# Minibinder variants against a DUF2442 domain-containing protein

The target was a DUF2442 domain-containing protein from a Gammaproteobacteria bacterium, or possibly one domain of it.

Target sequence: MPNKKYTLKTDLAIFEIKREPLGLWDLWVNSMPTLTFESPEGAANAVNEKRTGYAVWDNQEKEININFNSGNWEQSSDG

Starting binder: MSREERIAELMSEVRRWLEEAGVSDEELRRLYDEARRKLEENPDSPLYRAMYLVFREELFARGYARRRRAAAQ

Computed backbone of the complex, before any changes:
């Protein structure tokens, strides 16, 4: 069970949340890592709050209502 | 020499190799994924830890460069 991955596909970007071997969680935007969090919920919150570091996403005027627990993120094996 | 010092020396060697190799983003992702798997299989290996840390460092650096370009648009 070591490598869970969560994926969110949007019109502007494909986000992935991947666990790394040292126990942290990396946010990936379009196949490149951007930020690291202590939990997958933290990474998902950054997407919702437009704090991903990817300006195309972060500068949207629309409100983002994507919750980690609402099933918008697809869980799979990272591997 | 301590384990930490051995890892640091190996990281320096891997950085030199990576700089000279000139790998694409796709090639770097593959190197990162392999180092990650090897480290998971061999958690105590100084070499695989050094490789993982260097390849991760470079991937994050390239991600930062992409964010800067996107922000300029």
């Amino acid at each position: 069970m070591p490598n869970k991955k969560y994926t969110l596909k949007t019109d502007l970007a494909i986000f992935e949340i991947k666990r790394e071997p040292l126990g942290l969680w990396d946010l990936w935007v379009n196949s490149m890592p951007t930020l690291t969090f202590e939990s997958p919920e933290g990474a998902a919150n950054a997407v919702n709050e437009k704090r991903t570091g990817y300006a195309v996403w972060d500068n949207q005027e629309k409100e983002i209502n994507i919750n980690f627990n609402s099933g918008n993120w697809e869980q799979s094996s990272d591997g | 020499m301590s384990r930490e010092e051995r890892i640091a020396e190996l990281m320096s060697e891997v950085r030199r190799w990576l700089e000279e190799a000139g790998v694409s983003d796709e090639e770097l992702r593959r190197l990162y994924d392999e180092a990650r798997r090897k480290l998971e299989e061999n958690p105590d290996s100084p070499l695989y830890r050094a490789m993982y840390l260097v390849f991760r460092e470079e991937l994050f650096a390239r991600g930062y460069a992409r964010r800067r370009r996107a922000a300029a648009q």

All structures and effects described here were predicted by computation, not measured.

Trial 1. The substitution E40A, in the binder's second helix, weakened the modelled interaction relative to the starting design, which remained the baseline. It replaced an acidic side chain with a methyl group. Neither design could be placed reliably on the target, so no contact explained the loss.

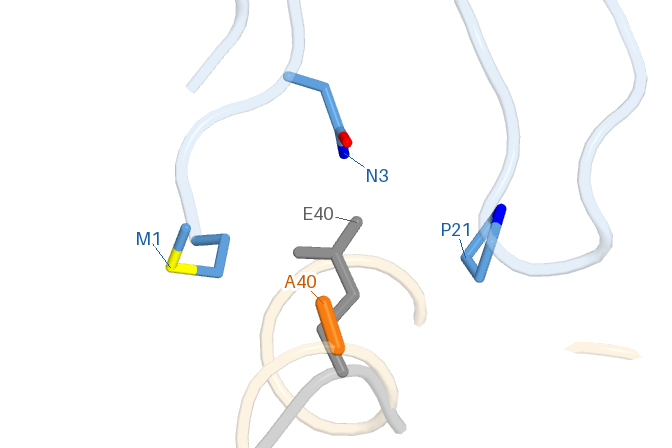
Binder substitution E40A, with the old side chain in gray, the new one in orange, and target residues M1, N3 and P21 in blue. The close-ups each come from a single predicted structure, whose polar contacts are dashed; some don't hold up in repeat predictions, and the text doesn't count them.

Trial 2. With D25K and R29Y in helix 2 and F60V in helix 3, predicted affinity fell. The set reversed one charge, exchanged another for an aromatic ring and shrank a large hydrophobic side chain. The binding mode stayed uncertain, leaving the cause open, and the set was dropped.

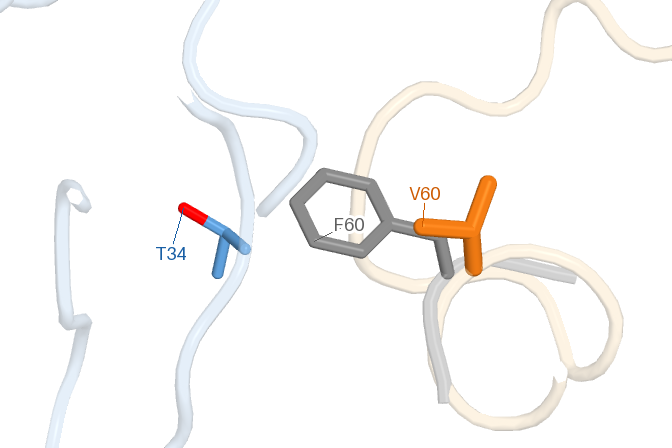
F60V near target T34, with the old binder laid onto the new pose.

Trial 3. R29W in helix 2, with R49L and L59V in helix 3, left predicted affinity about the same. Unlike the baseline, this variant had a well-defined position: binder W29 lay against target W28, M32 and P33, binder V59 against target P33, and binder L49 against target L22. These plausible hydrophobic pairings brought no clear advantage, and the starting design remained the baseline.

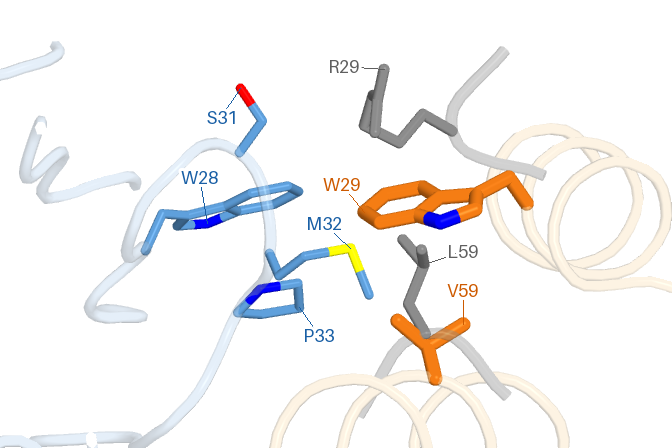
R29W and L59V with target W28, S31, M32 and P33.

Trial 4. The helix 3 pair R56V and R62W was predicted to destabilize the complex and was not kept. Two positive charges gave way to hydrophobic groups, but with no dependable pose before or after, the loss could not be traced to either.

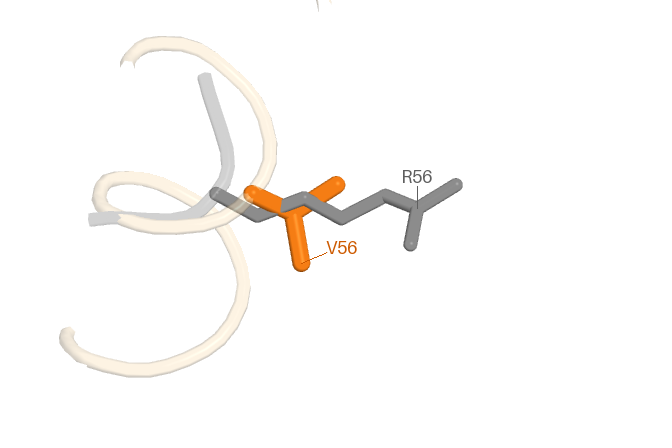
R56V, with the old binder laid onto the new pose and no target residue close enough to draw.

Trial 5. R67A, near the end of helix 3, made the modelled interaction far stronger. The previously uncertain pose became well defined, with binder A67 resting against target Y54 and forming a backbone-to-backbone hydrogen bond with target A55. Such a bond needs the two main chains close together, which alanine probably allowed and the long arginine hindered. This variant became the baseline.

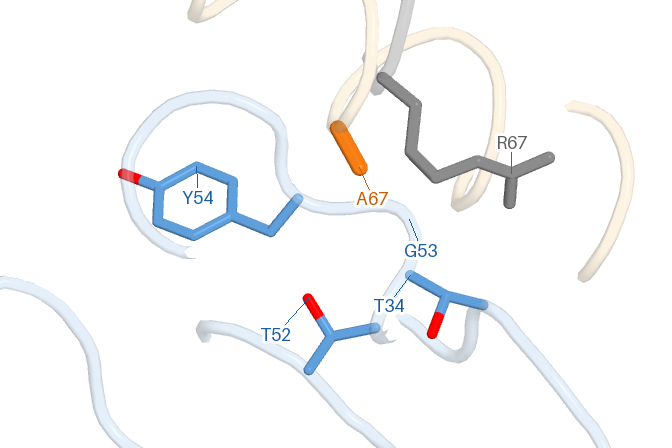
R67A with target T34, T52, G53 and Y54.

Trial 6. When D25L in helix 2 was combined with L59V and R68E in helix 3, predicted affinity fell sharply. In the baseline, binder D25 only grazed target M32, binder L59 sat against target M32 and P33, and binder R68 hydrogen-bonded to the backbone of target G53. The variant had no reliable pose and was discarded. Glutamate cannot donate a hydrogen bond as arginine does, and valine has less reach than leucine, so either change may have contributed.

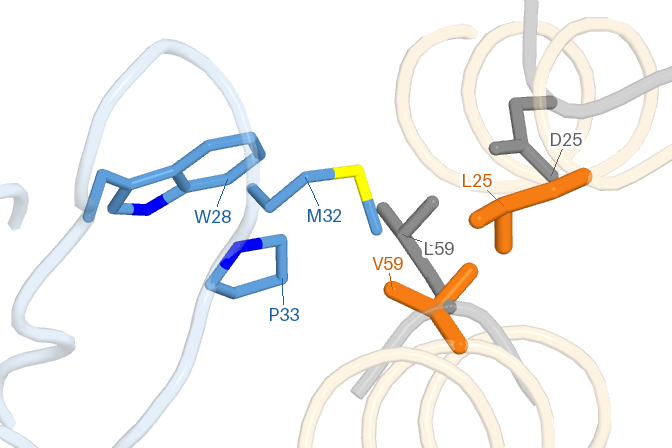
L59V and D25L with target W28, M32 and P33.

Trial 7. Y52N and F60S, both in helix 3, had a strongly negative predicted effect. Binder Y52 had hydrogen-bonded to target E20 and covered the target loop residues P21 and L22, while binder F60 had lain across the target strand residues D26, P33, T34 and L35. With small polar groups in place of both rings, the binder could no longer be placed with confidence. Lost packing was the likely cause, though each ring's share was unknown. The baseline kept both.

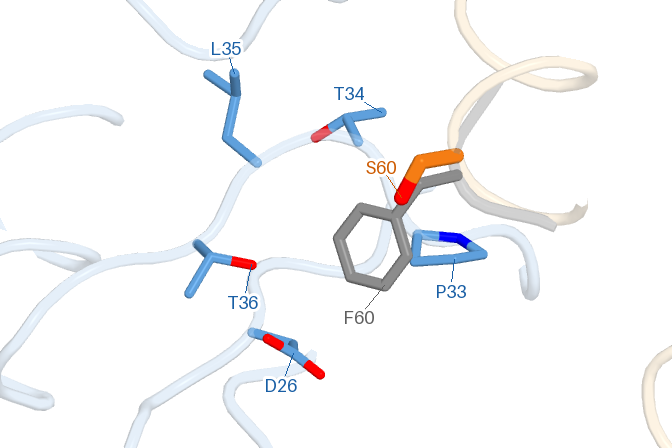
F60S with target D26, P33, T34, L35 and T36, the variant laid onto the earlier design's pose.

Trial 8. The modelled interaction became much weaker with F60W and R62W in helix 3. Binder W60 still met target D26 and P33, but reached target W28 instead of T34 and L35. Binder W62 leaned on target M32, which the arginine had hardly touched. Packing was also lost between binder R56 and target E20, binder L59 and target M32, and binder Y64 and target T34, while binder R36 gained a salt bridge to target D78. The bulkier rings may have shifted the helix, and neither was retained.

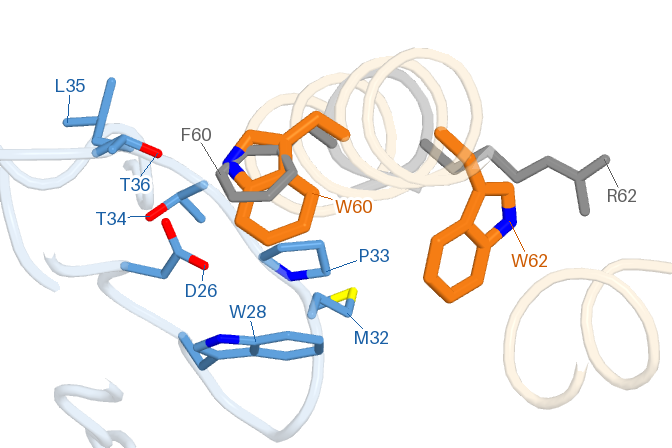
F60W and R62W with target D26, W28, M32, P33, T34, L35 and T36.

Trial 9. G63Y and A67T in helix 3 were predicted to destabilize the complex severely. Binder G63 had sat just within reach of target M32, P33 and T34, and binder A67 close against target Y54 and A55. Enlarging both left no trustworthy pose, suggesting too little room for the ring, the branched threonine or both. The baseline stood.

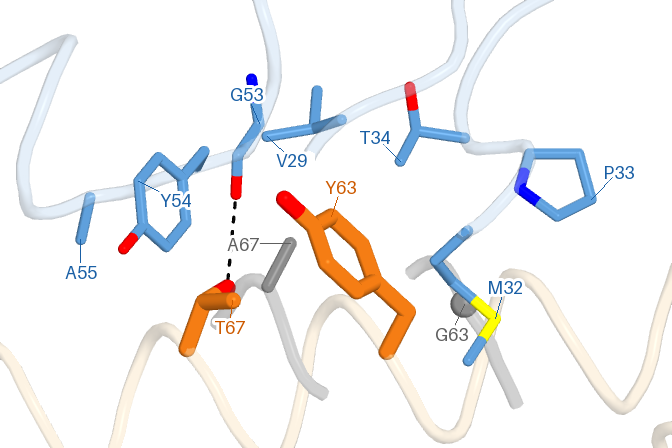
A67T and G63Y with target V29, M32, P33, T34, G53, Y54 and A55.

Trial 10. The predicted effect of R36E in helix 2 with L59M in helix 3 was neutral. Binder residue 36 touched target P21 with either charge, and the flexible binder M59 added target W28 to the leucine's contacts with M32 and P33. Elsewhere, binder R56 gained a salt bridge to target E20 and binder F60 reached target T36, but binder R29 came near the like-charged target K18. Gains and costs may have cancelled, and the pair was not carried forward.

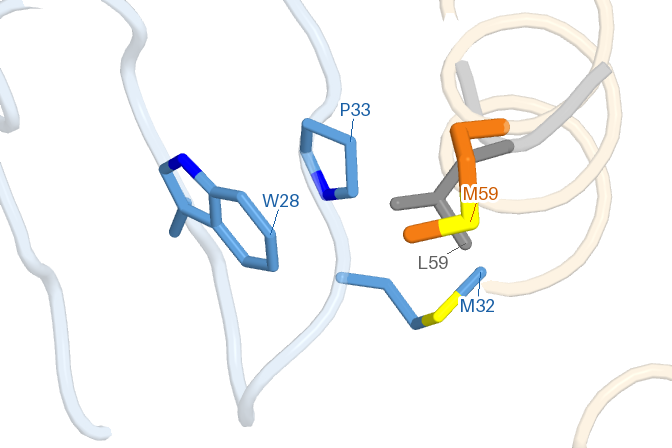
L59M with target W28, M32 and P33.

Trial 11. E40I in helix 2, together with Y64T and A71Y in helix 3, lowered predicted affinity. Binder I40 met target P21 just as the glutamate had, and binder Y71 extended the alanine's contact with target A55 to V56 and N59. Binder T64, however, reached only target T34, whereas the tyrosine had also covered L35 and G53. The shorter reach at position 64 may have outweighed the added packing, and the set was dropped.

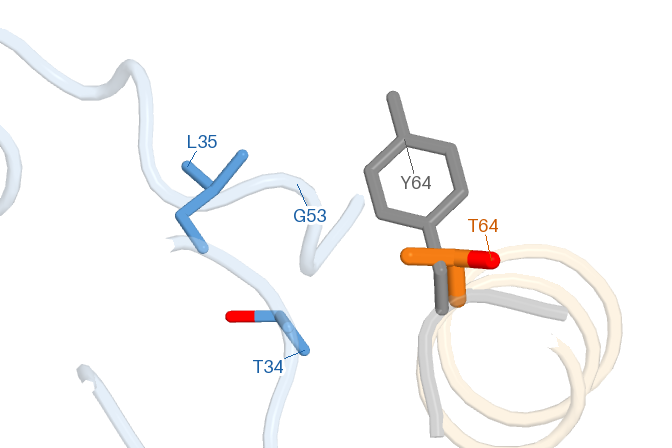
Y64T with target T34, L35 and G53.

Trial 12. Predicted affinity rose with Y32H and L39F in helix 2. Binder L39 had only brushed target P21, whereas the broader F39 ring lay against both P21 and L22, a nonpolar patch suited to an aromatic face. Binder H32 kept little of the tyrosine's packing against target W28. Binder R56 also gained a salt bridge to target E20, and binder F60 a contact with target T36, though both had appeared without net benefit in trial 10. Better coverage of the loop was a plausible explanation, but the substitutions were not separated. Both entered the baseline.

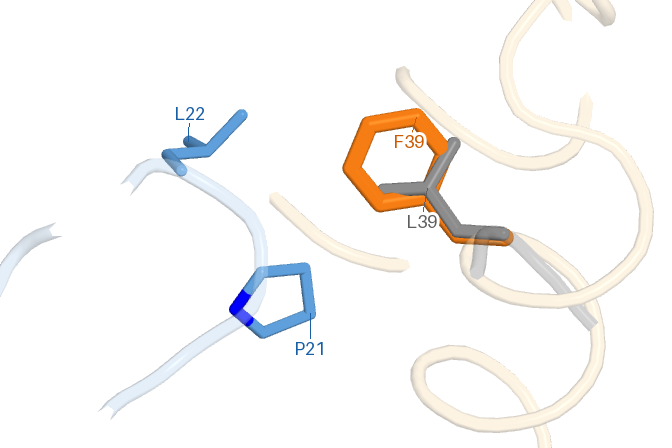
L39F with target P21 and L22.

Trial 13. F39L in helix 2 and G63S in helix 3 made the modelled interaction far weaker. Binder L39 touched target P21 but not L22. Binder S63 made firmer contact with target M32 than glycine had and hydrogen-bonded to the backbone of target P33. Binder R29 and L59 gained packing against target S31 and W28, respectively, but binder R56 lost target E20 and binder F60 lost target T36. Reduced loop coverage and a shift of helix 3 could both have mattered. Neither substitution was kept.

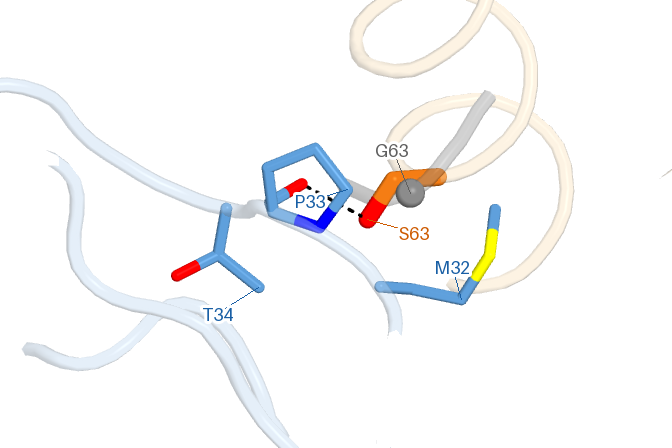
G63S with target M32, P33 and T34.

Trial 14. With H32Y in helix 2 and G63S and A70E in helix 3, predicted affinity fell steeply. Binder Y32 regained packing against target W28, and binder S63 again bonded to the backbone of target P33. However, binder E70 only skimmed target Y54, where the alanine had packed, binder Y64 lost target T34 and L35, and binder F60 lost target T36. Helix 3 appeared to sit less well along the target strand, and the baseline was unchanged.

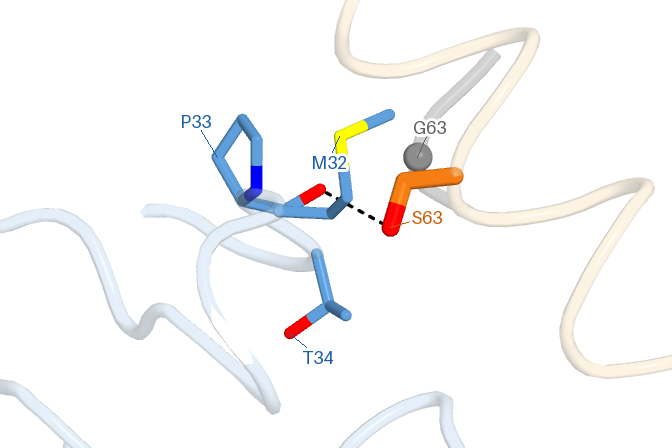
G63S beside target M32, P33 and T34.

Trial 15. G63S, Y64R and A70E, all in helix 3, were predicted to stabilize the complex. Binder S63 bonded to the backbone of target P33, while binder R64 kept the tyrosine's contacts with target T34, L35 and G53 and added a hydrogen bond to the T34 backbone. Binder E70 now hydrogen-bonded to target Y54 and, like binder A71, reached target V56. These gains apparently outweighed the loss of the salt bridge from binder R56 to target E20 and of packing by binder L59 on target M32 and binder F60 on target T36. The contrast with trial 14 suggested that flexible arginine accommodated S63 and E70 better than tyrosine did, although binder position 32 also differed. All three substitutions joined the baseline.

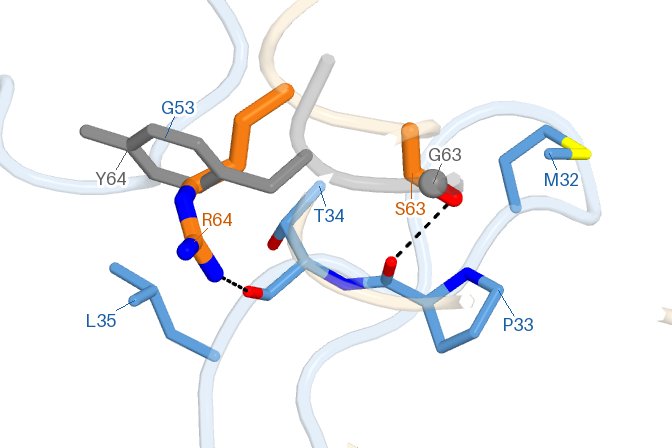
Y64R and G63S with target M32, P33, T34, L35 and G53.

Trial 16. The predicted effect of L59A and R64S in helix 3 was strongly negative. Binder A59 still touched target P33, but binder S64 held none of the arginine's contacts. Although binder H32 gained packing against target W28, binder A67 lost its packing against target Y54, and binder R29 and R36 lost hydrogen bonds to the backbones of target S31 and R19, respectively. As in trial 11, position 64 seemed to need length, though the smaller residue 59 could also have contributed. The pair was discarded.

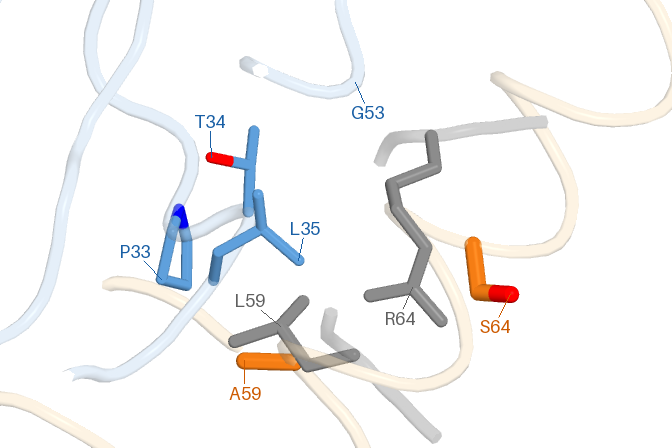
R64S and L59A with target P33, T34, L35 and G53.

Trial 17. H32Y in helix 2 and R56K in helix 3 left the modelled interaction essentially unchanged. Binder Y32 lightly touched target D26 and W28, where histidine had made no lasting contact. Binder K56 preserved the arginine's salt bridge to target D26 and hydrogen bond to target T36, and replaced packing against target E20 with a salt bridge. Binder R29 lost its hydrogen bond to the backbone of target S31. Either basic residue seemed to suit this acidic patch, and the baseline was retained.

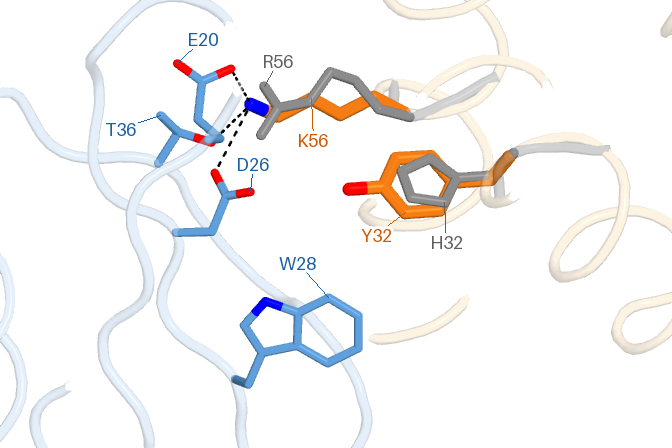
R56K and H32Y with target E20, D26, W28 and T36.

The best design overall was that of trial 15, carrying Y32H, L39F, G63S, Y64R, R67A and A70E. Its interface was confidently predicted, and its modelled interaction was far stronger than that of the starting design.

Final binder: MSREERIAELMSEVRRWLEEAGVSDEELRRLHDEARRKFEENPDSPLYRAMYLVFREELFARSRARARREAAQ

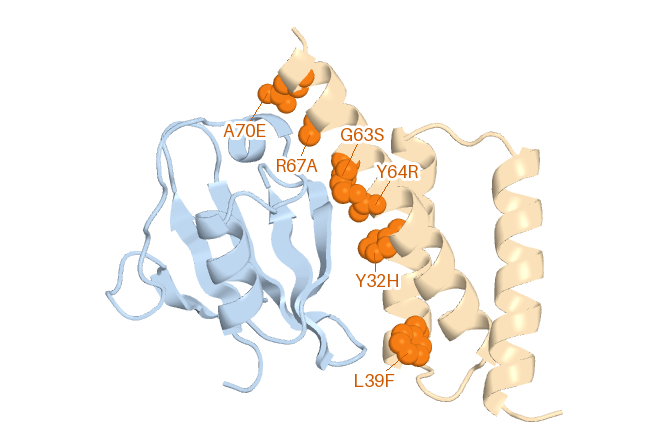
The whole final complex, with the target in pale blue, the binder in pale orange and side chains that differ from the start as orange spheres.

The predictions favored a binder whose third helix lay closely along the target's M32–T36 strand and reached its G53–V56 segment. The clearest preference was for a small residue, alanine, at binder position 67; the others were inferred from combined substitutions. They included phenylalanine at binder position 60 over the strand, leucine or methionine at 59 beside target P33, and arginine or lysine at 56 facing target E20 and D26. Aromatic rings at binder positions 39 and 52 covered target P21 and L22. Binder position 64 favored a long side chain, and S63 and E70, with their added hydrogen bonds, were part of a gain only alongside R64.

The predictions argued against arginine at binder position 67, added bulk at 63 and 67 together, paired tryptophans at 60 and 62, small polar residues at both 52 and 60, and short side chains at 64. New local contacts generally did not pay when helix 3 lost its packing against target T34 and L35.